The binder covers a face of the β-sheet of a PPOX class F420-dependent oxidoreductase from the Parcubacteria group, together with the loops along its edge. Aliphatic and aromatic side chains lie exposed on this surface, flanked by polar and basic ones.

The target has the sequence: MAMSFPQNILDFLKEPNFMVLGTVRKDGTPQMTIVWFEHESGTFKISTTTQRVKYKNIAKNPNVTMLVYDRGNPYRYLQIQGKVSDIAKEGAHDFIDKLSGRYTGNAKYKNDPDRKEDRAIISIEPIRYSSIGFPTS

The starting design is a 68-residue minibinder: DDDDDADEGLDISKALKSKNPLVNLAALMAFYWKNRGKMSRKLRRKVYDAIARLLEEIAELGAEKYVD

Here is the predicted structure of the unmutated complex.
């Protein structure tokens, strides 16, 4: 692992909170979207489709920013700078179903029940972070 | 990086001009990372609070329902 979080932040990352994902457009300006995520073994994973602007942005510029916040307390959040390390299509539909189960309780993603989207798993390695509402930063 | 130097020339008002809270959030986070070594504790707190208020606004708009 290139970077590690303290245990209280690791525990926070296990909770199904939302991520605001910032990707870099061709003109250098940011595009911000809200995504579900999973953090496992020092890597963040998100799901997207190949037609989304965020996918096209990361294909050209792997640098991203992530804001993970407590759904119940917006004064607890992490700002994380990261870099995309992998884009994988294998298992991508199972992954969005897993995320759906984690966030909604339904392990069948309702917006693509027939699995017709060209979906990808985006793996992101954290570079550095800052936090608020945690004992250490 | 933790000092009480004056915040001369450092102002977050430009980062809060959009009607779209995601645009404001992008600008405010960029401001934070660019200036994190130069901000007083007071300004850093203002930035943190502004981020929290934008997150509250995003929740009120129902952005959870538009998660990709």
């Amino acid at each position: 692992m290139a970077m590690s979080f303290p245990q209280n932040i690791l525990d926070f990352l296990k909770e199904p909170n939302f991520m605001v994902l910032g990707t870099v457009r061709k003109d250098g300006t940011p595009q911000m979207t809200i995504v579900w995520f999973e953090h496992e073994s020092g890597t963040f994973k998100i799901s997207t489709t190949t037609q989304r602007v965020k996918y096209k942005n990361i294909a050209k510029n792997p640098n991203v920013t992530m804001l993970v916040y407590d759904r119940g307390n917006p004064y607890r959040y992490l700002q994380i700078q990261g870099k995309v390390s992998d884009i994988a299509k294998e298992g991508a539909h199972d992954f969005i179903d897993k995320l759906s189960g984690r966030y909604t309780g339904n392990a069948k993603y309702k917006n693509d029940p027939d699995r017709k989207e060209d979906r990808a798993i985006i793996s992101i390695e954290p570079i550095r972070y800052s936090s608020i509402g945690f004992p250490t930063s | 990086d933790d000092d009480d130097d004056a915040d001369e020339g450092l102002d977050i008002s430009k980062a809060l001009k959009s009607k779209n809270p995601l645009v404001n959030l992008a600008a405010l986070m960029a401001f934070y990372w660019k200036n994190r070594g130069k901000m007083s504790r007071k300004l850093r707190r203002k930035v943190y609070d502004a981020i929290a208020r934008l997150l509250e606004e995003i929740a009120e708009l129902g952005a959870e329902k538009y998660v990709d």

Its second and third helices lie against the sheet, and its C-terminal loop reaches along the edge. All structures and binding effects here are model predictions, and experiments might show otherwise. Each variant is made from and compared with the template, meaning the best design so far.

Changing M to K at position 29, in the second helix, is predicted to be very harmful. The methionine rests on target L67 and Q79, whereas the lysine variant cannot be placed reliably. A likely cost is burying a charge beside a hydrophobic part of the sheet.

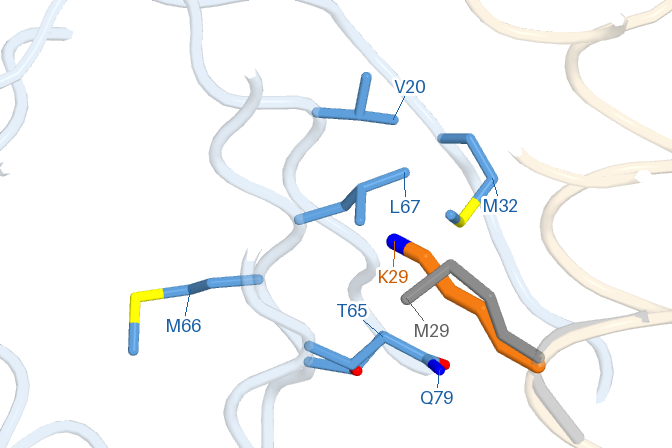
M to K at position 29, overlaid on the template's pose, with the old side chain gray, the new one orange and target residues, including L67 and Q79, blue. Here and below, any dashes link polar atoms that lie close in one sampled model; the text counts only contacts that most of the models share.

With L to I at position 22, predicted affinity falls. This second-helix leucine lies against target M32, and the binding mode becomes uncertain without it. Isoleucine is equally large and hydrophobic, so the difficulty may be its branching next to the backbone.

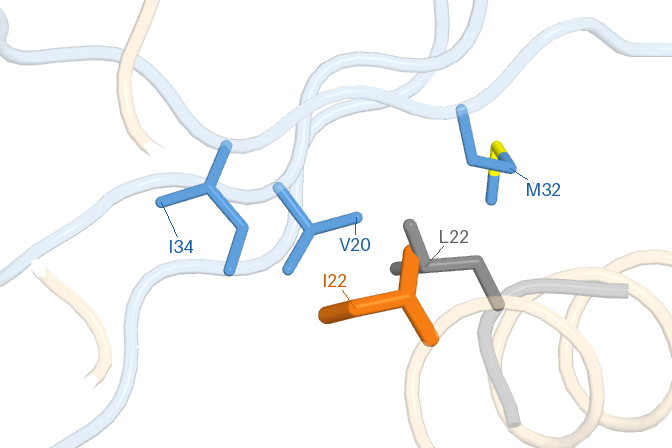
L to I at position 22, beside target V20, M32 and I34.

A variant with Y to V at position 48, in the third helix, is predicted to bind more weakly. The tyrosine touches target I132 and has a backbone hydrogen bond with target Y77. No dependable pose emerges for valine, whose short, nonpolar, β-branched side chain may suit this helical site poorly.

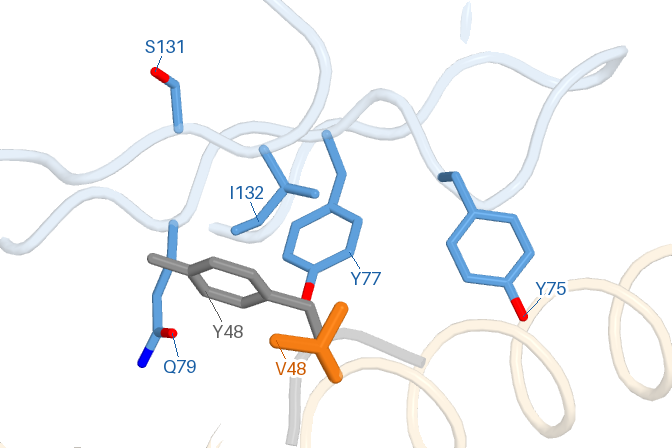
Y to V at position 48, near target Y77 and I132.

Predicted binding is greatly reduced by L to M at position 55. From the third helix, leucine nestles among target L67, Y69 and Y77. The variant's placement is unresolved, but the flexible, unbranched methionine plausibly fills this hydrophobic hollow less snugly.

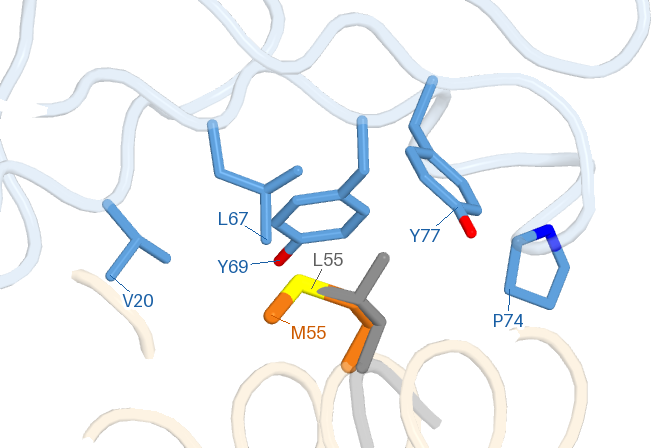
L to M at position 55, among target L67, Y69 and Y77.

Together, A to F at position 26, W to T at position 33 and V to I at position 67 are predicted to destabilize the complex severely. In the template, the alanine sits against target P30 and M32, the tryptophan spans target Q79, Q81, R128 and Y129, and the valine meets target F18, V35 and W36. Crowding at 26 or lost coverage at 33 could be responsible, though there is no trustworthy pose and the edits are not separated.

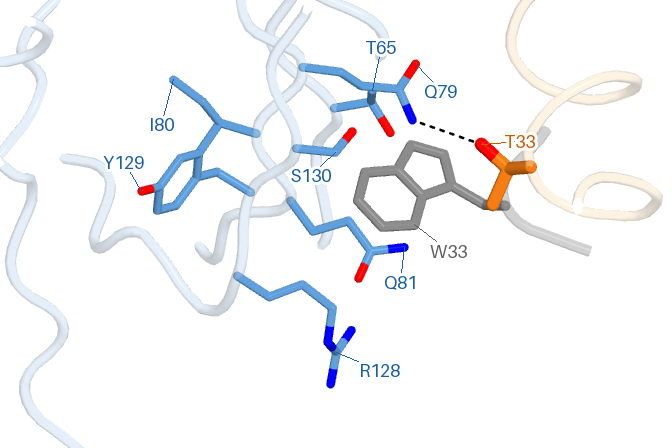
W to T at position 33, with target Q79, Q81, R128 and Y129.

Combining Y to L at position 32, W to F at position 33 and A to V at position 52 makes predicted affinity fall sharply. The tyrosine lies on target Q79 and S130, and the alanine against target P74 and Y75. The variant finds no clear position, perhaps because it shrinks the second helix's aromatic surface while adding bulk to the third helix.

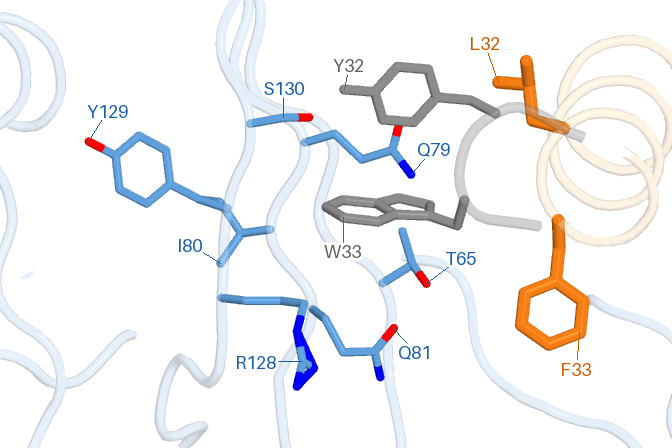
W to F at position 33 and Y to L at position 32, over target Q79, R128 and S130.

In the C-terminal loop, E to L at position 64 is predicted to be harmful. Glutamate leans on target F18 and forms a salt bridge with target R71. Leucine cannot supply polar interactions, which may explain the loss, although its own contacts remain uncertain.

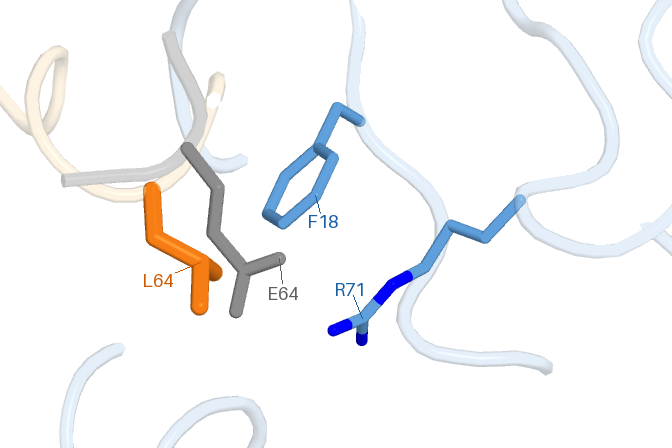
E to L at position 64, beside target F18 and R71.

The variant carrying M to I at position 29, Y to L at position 32 and R to Q at position 45 is predicted to bind far more weakly. The methionine and tyrosine both cover target Q79, while the arginine only grazes target I132. Altered packing on the sheet is a reasonable suspect, but no reliable structure supports blaming any one edit.

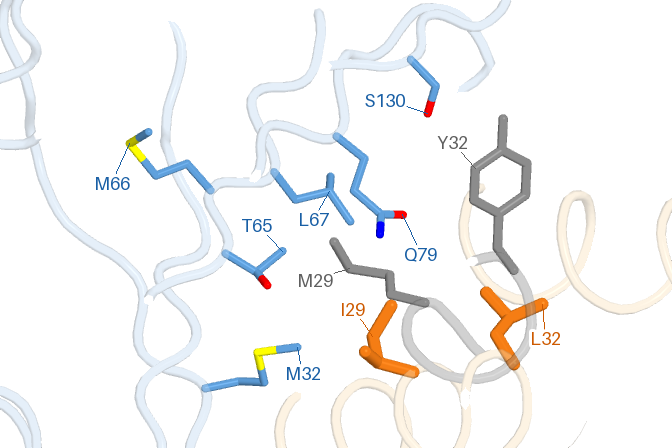
M to I at position 29 and Y to L at position 32, with target L67, Q79 and S130.

With Y to D at position 48, predicted binding is improved. Aspartate keeps the contact with target I132 and hydrogen-bonds to target Y77, replacing the earlier backbone bond. Elsewhere, binder D49 gains a hydrogen bond to target Y75, and binder D68 a salt bridge with target R119. Set beside the valine result, this suggests that a small side chain can serve here if it is suitably polar. This variant becomes the template.

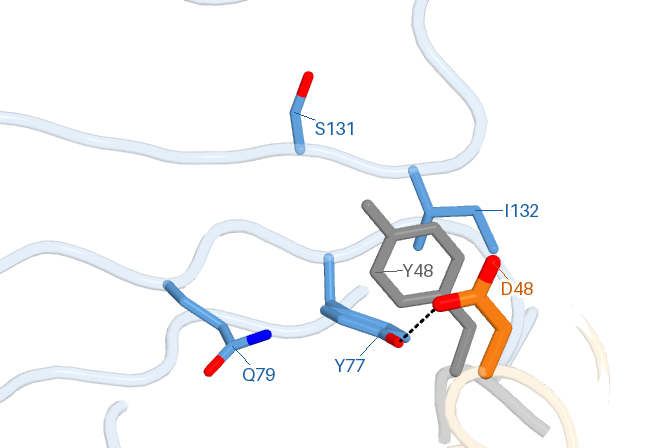
Y to D at position 48, near target Y77 and I132.

Making L to T at position 22, M to L at position 29 and L to W at position 55 reduces predicted binding greatly. The original residues cover the hydrophobic stretch from target M32 through L67 to Y77. The new arrangement is undetermined; threonine may offer too little nonpolar surface and tryptophan too much bulk.

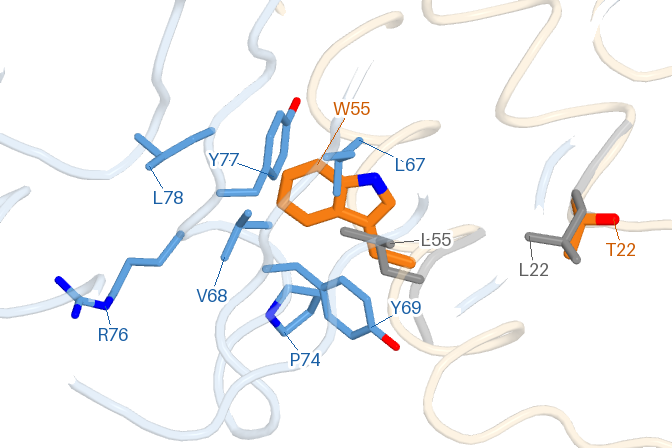
L to W at position 55 and L to T at position 22, overlaid on the template's pose, with target L67, Y69 and Y77.

The edits L to A at position 25, L to V at position 55 and I to R at position 58 are jointly predicted to be very harmful. Binder L25 contacts target V20, binder L55 occupies its hollow, and binder I58 just brushes target I34 and Y69. No convincing complex results. Shortening both leucines could leave gaps, while arginine brings charge near nonpolar surface.

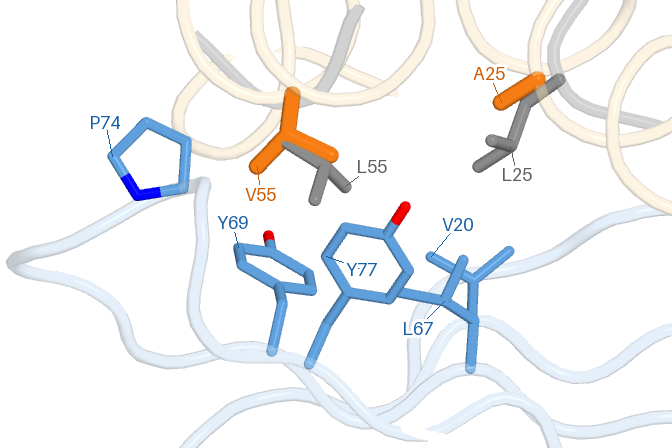
L to V at position 55 and L to A at position 25, overlaid on the template's pose, with target V20, L67 and Y77.

After D to N at position 48, D to E at position 49 and E to D at position 64, predicted affinity falls steeply. Asparagine retains the contacts with target Y77 and I132, and binder D64 still touches target F18. Binder E49 stays against target Y75 but loses the hydrogen bond. In the tail, binder V67 leaves target I34, and binder D68 trades its salt bridge with target R119 for backbone hydrogen bonds. These modest shifts do not fully explain so large a loss.

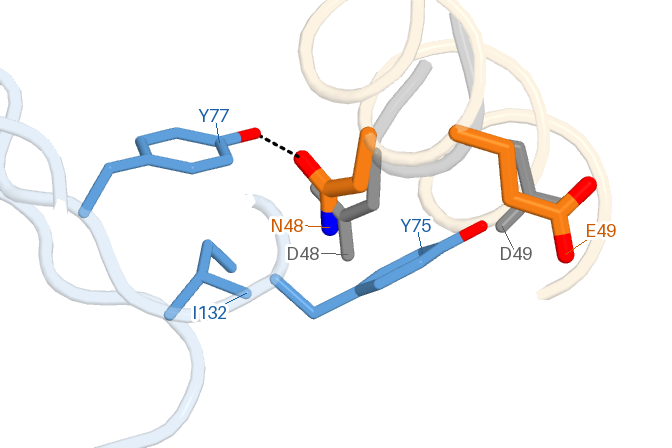
D to N at position 48 and D to E at position 49, with target Y75, Y77 and I132.

Changing Y to F at position 32 is predicted to be helpful. The ring remains on target Q79 and S130, though the hydrogen bond to S130 disappears. Neighboring binder W33 gains contact with target I80 and gives up target S130. The ring therefore seems to matter more than the hydroxyl, and F32 joins D48 in the template.

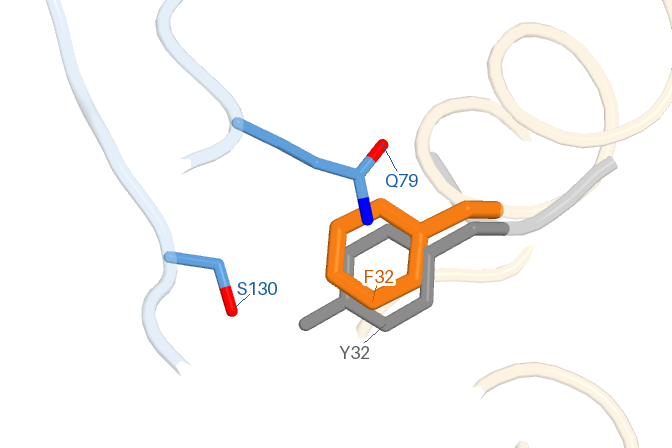
Y to F at position 32, against target Q79 and S130.

A variant combining D to A at position 48, A to F at position 52 and V to W at position 67 is predicted to bind much more weakly. In this template the aspartate touches target I132, with no steady bond to target Y77. The alanine fits against target P74 and Y75, and the valine against target F18, V35 and W36. Large rings may overfill these sites, but the variant's pose is too uncertain to tell.

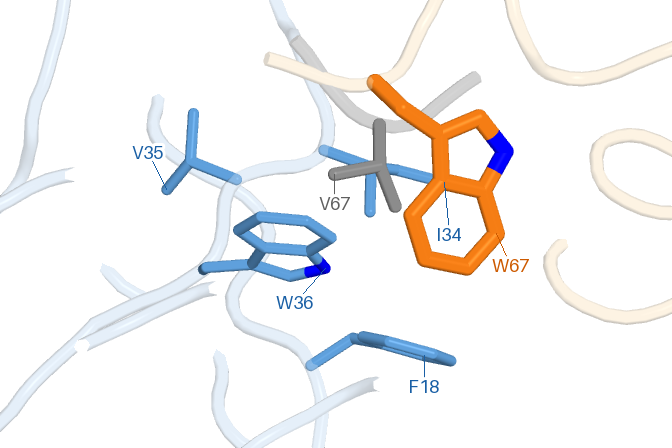
V to W at position 67, with target F18, I34, V35 and W36.

On its own, L to Y at position 55 is predicted to destabilize the complex strongly. Leucine's seat among target L67, Y69 and Y77 gives way to an ill-defined binding mode. Together with the methionine result, this suggests that the hollow selects for leucine's shape.

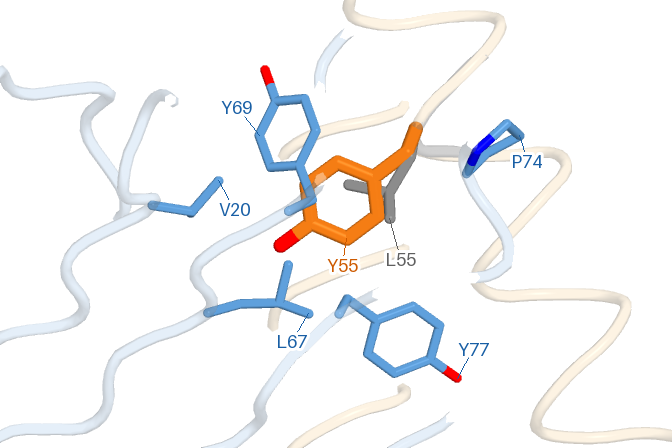
L to Y at position 55, overlaid on the template's pose, among target L67, Y69 and Y77.

With A to I at position 6, R to E at position 36 and A to L at position 63, predicted affinity rises. In the loop after the second helix, arginine hydrogen-bonds to the backbone of target Y129 but holds a positive charge near target R128; glutamate forms a salt bridge with R128 instead. Position 6, in the first helix, has no lasting target contact either way, and position 63 exchanges packing on target F18 for a glancing touch on target I34. Binder L55 also gains target P74, and binder E64 gains target Y69. Turning repulsion into attraction is the most plausible explanation, though it is not tested alone. All three edits enter the template.

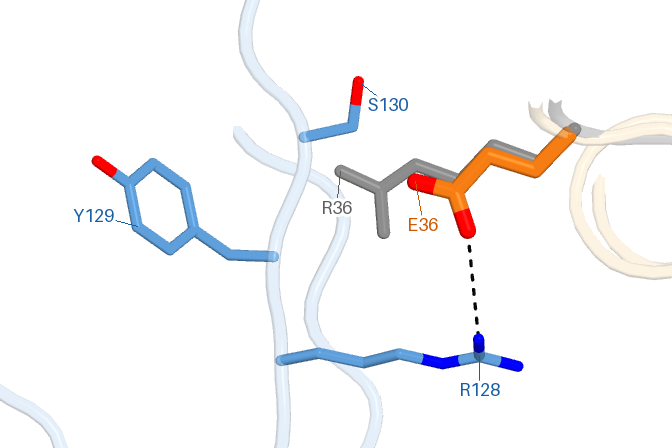
R to E at position 36, beside target R128, Y129 and S130.

Predicted binding is greatly reduced by E to R at position 64. Glutamate lies against target F18 and Y69 and hydrogen-bonds to the latter, whereas arginine keeps no steady contact. Binder V67 also loses target F18 and I34. As with leucine here, the result suggests that glutamate helps seat the tail.

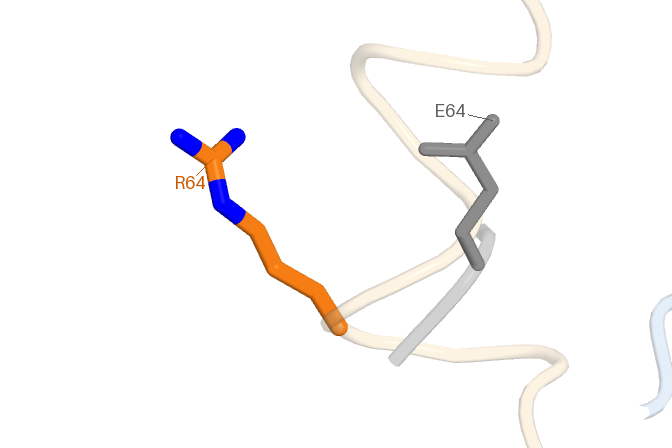
E to R at position 64, with the template overlaid on the variant's pose and no target residue near enough to draw.

The best design overall carries I6, F32, E36, D48 and L63. Its interface is confidently modelled, and it is predicted to bind far more tightly than the starting design.

Its sequence is: DDDDDIDEGLDISKALKSKNPLVNLAALMAFFWKNEGKMSRKLRRKVDDAIARLLEEIAELGLEKYVD

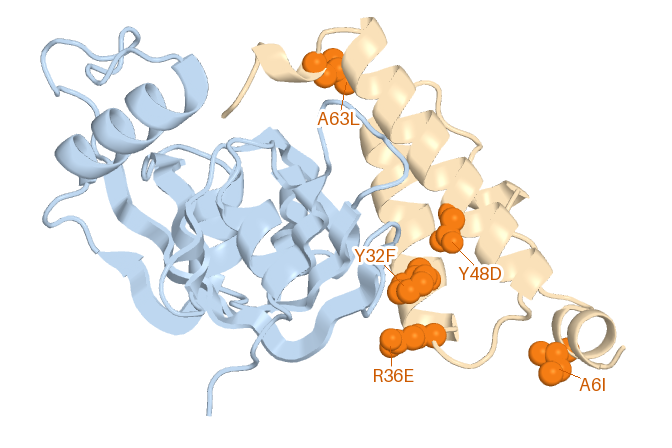
The whole final complex, with the target pale blue, the binder pale orange and side chains that differ from the start as orange spheres.

Against this target, the predictions favor a closely fitted hydrophobic center: binder L22, L25 and A26 over target V20, P30 and M32, binder M29 on target L67 and Q79, and binder L55 among target L67, Y69 and Y77. Even conservative replacements at 22 and 55 are disfavored, as are lysine at 29 and tyrosine at 55. Beside this center they favor aromatic rings, binder F32 and W33, across target Q79 and its neighbors, with no need for a hydroxyl at 32. The case for keeping binder L25, W33 and the small A26, A52 and V67 rests on their contacts and on combined edits only.

Around the rim, the predictions favor acidic side chains on the binder: E36 facing target R128, D48 and D49 by target I132 and Y75, E64 on target F18 and Y69, and the unedited D68 paired with target R52 and K54. They argue against leucine or arginine at 64, valine at 48 and, less directly, a positive charge near target R128 or added bulk where small residues already meet the surface.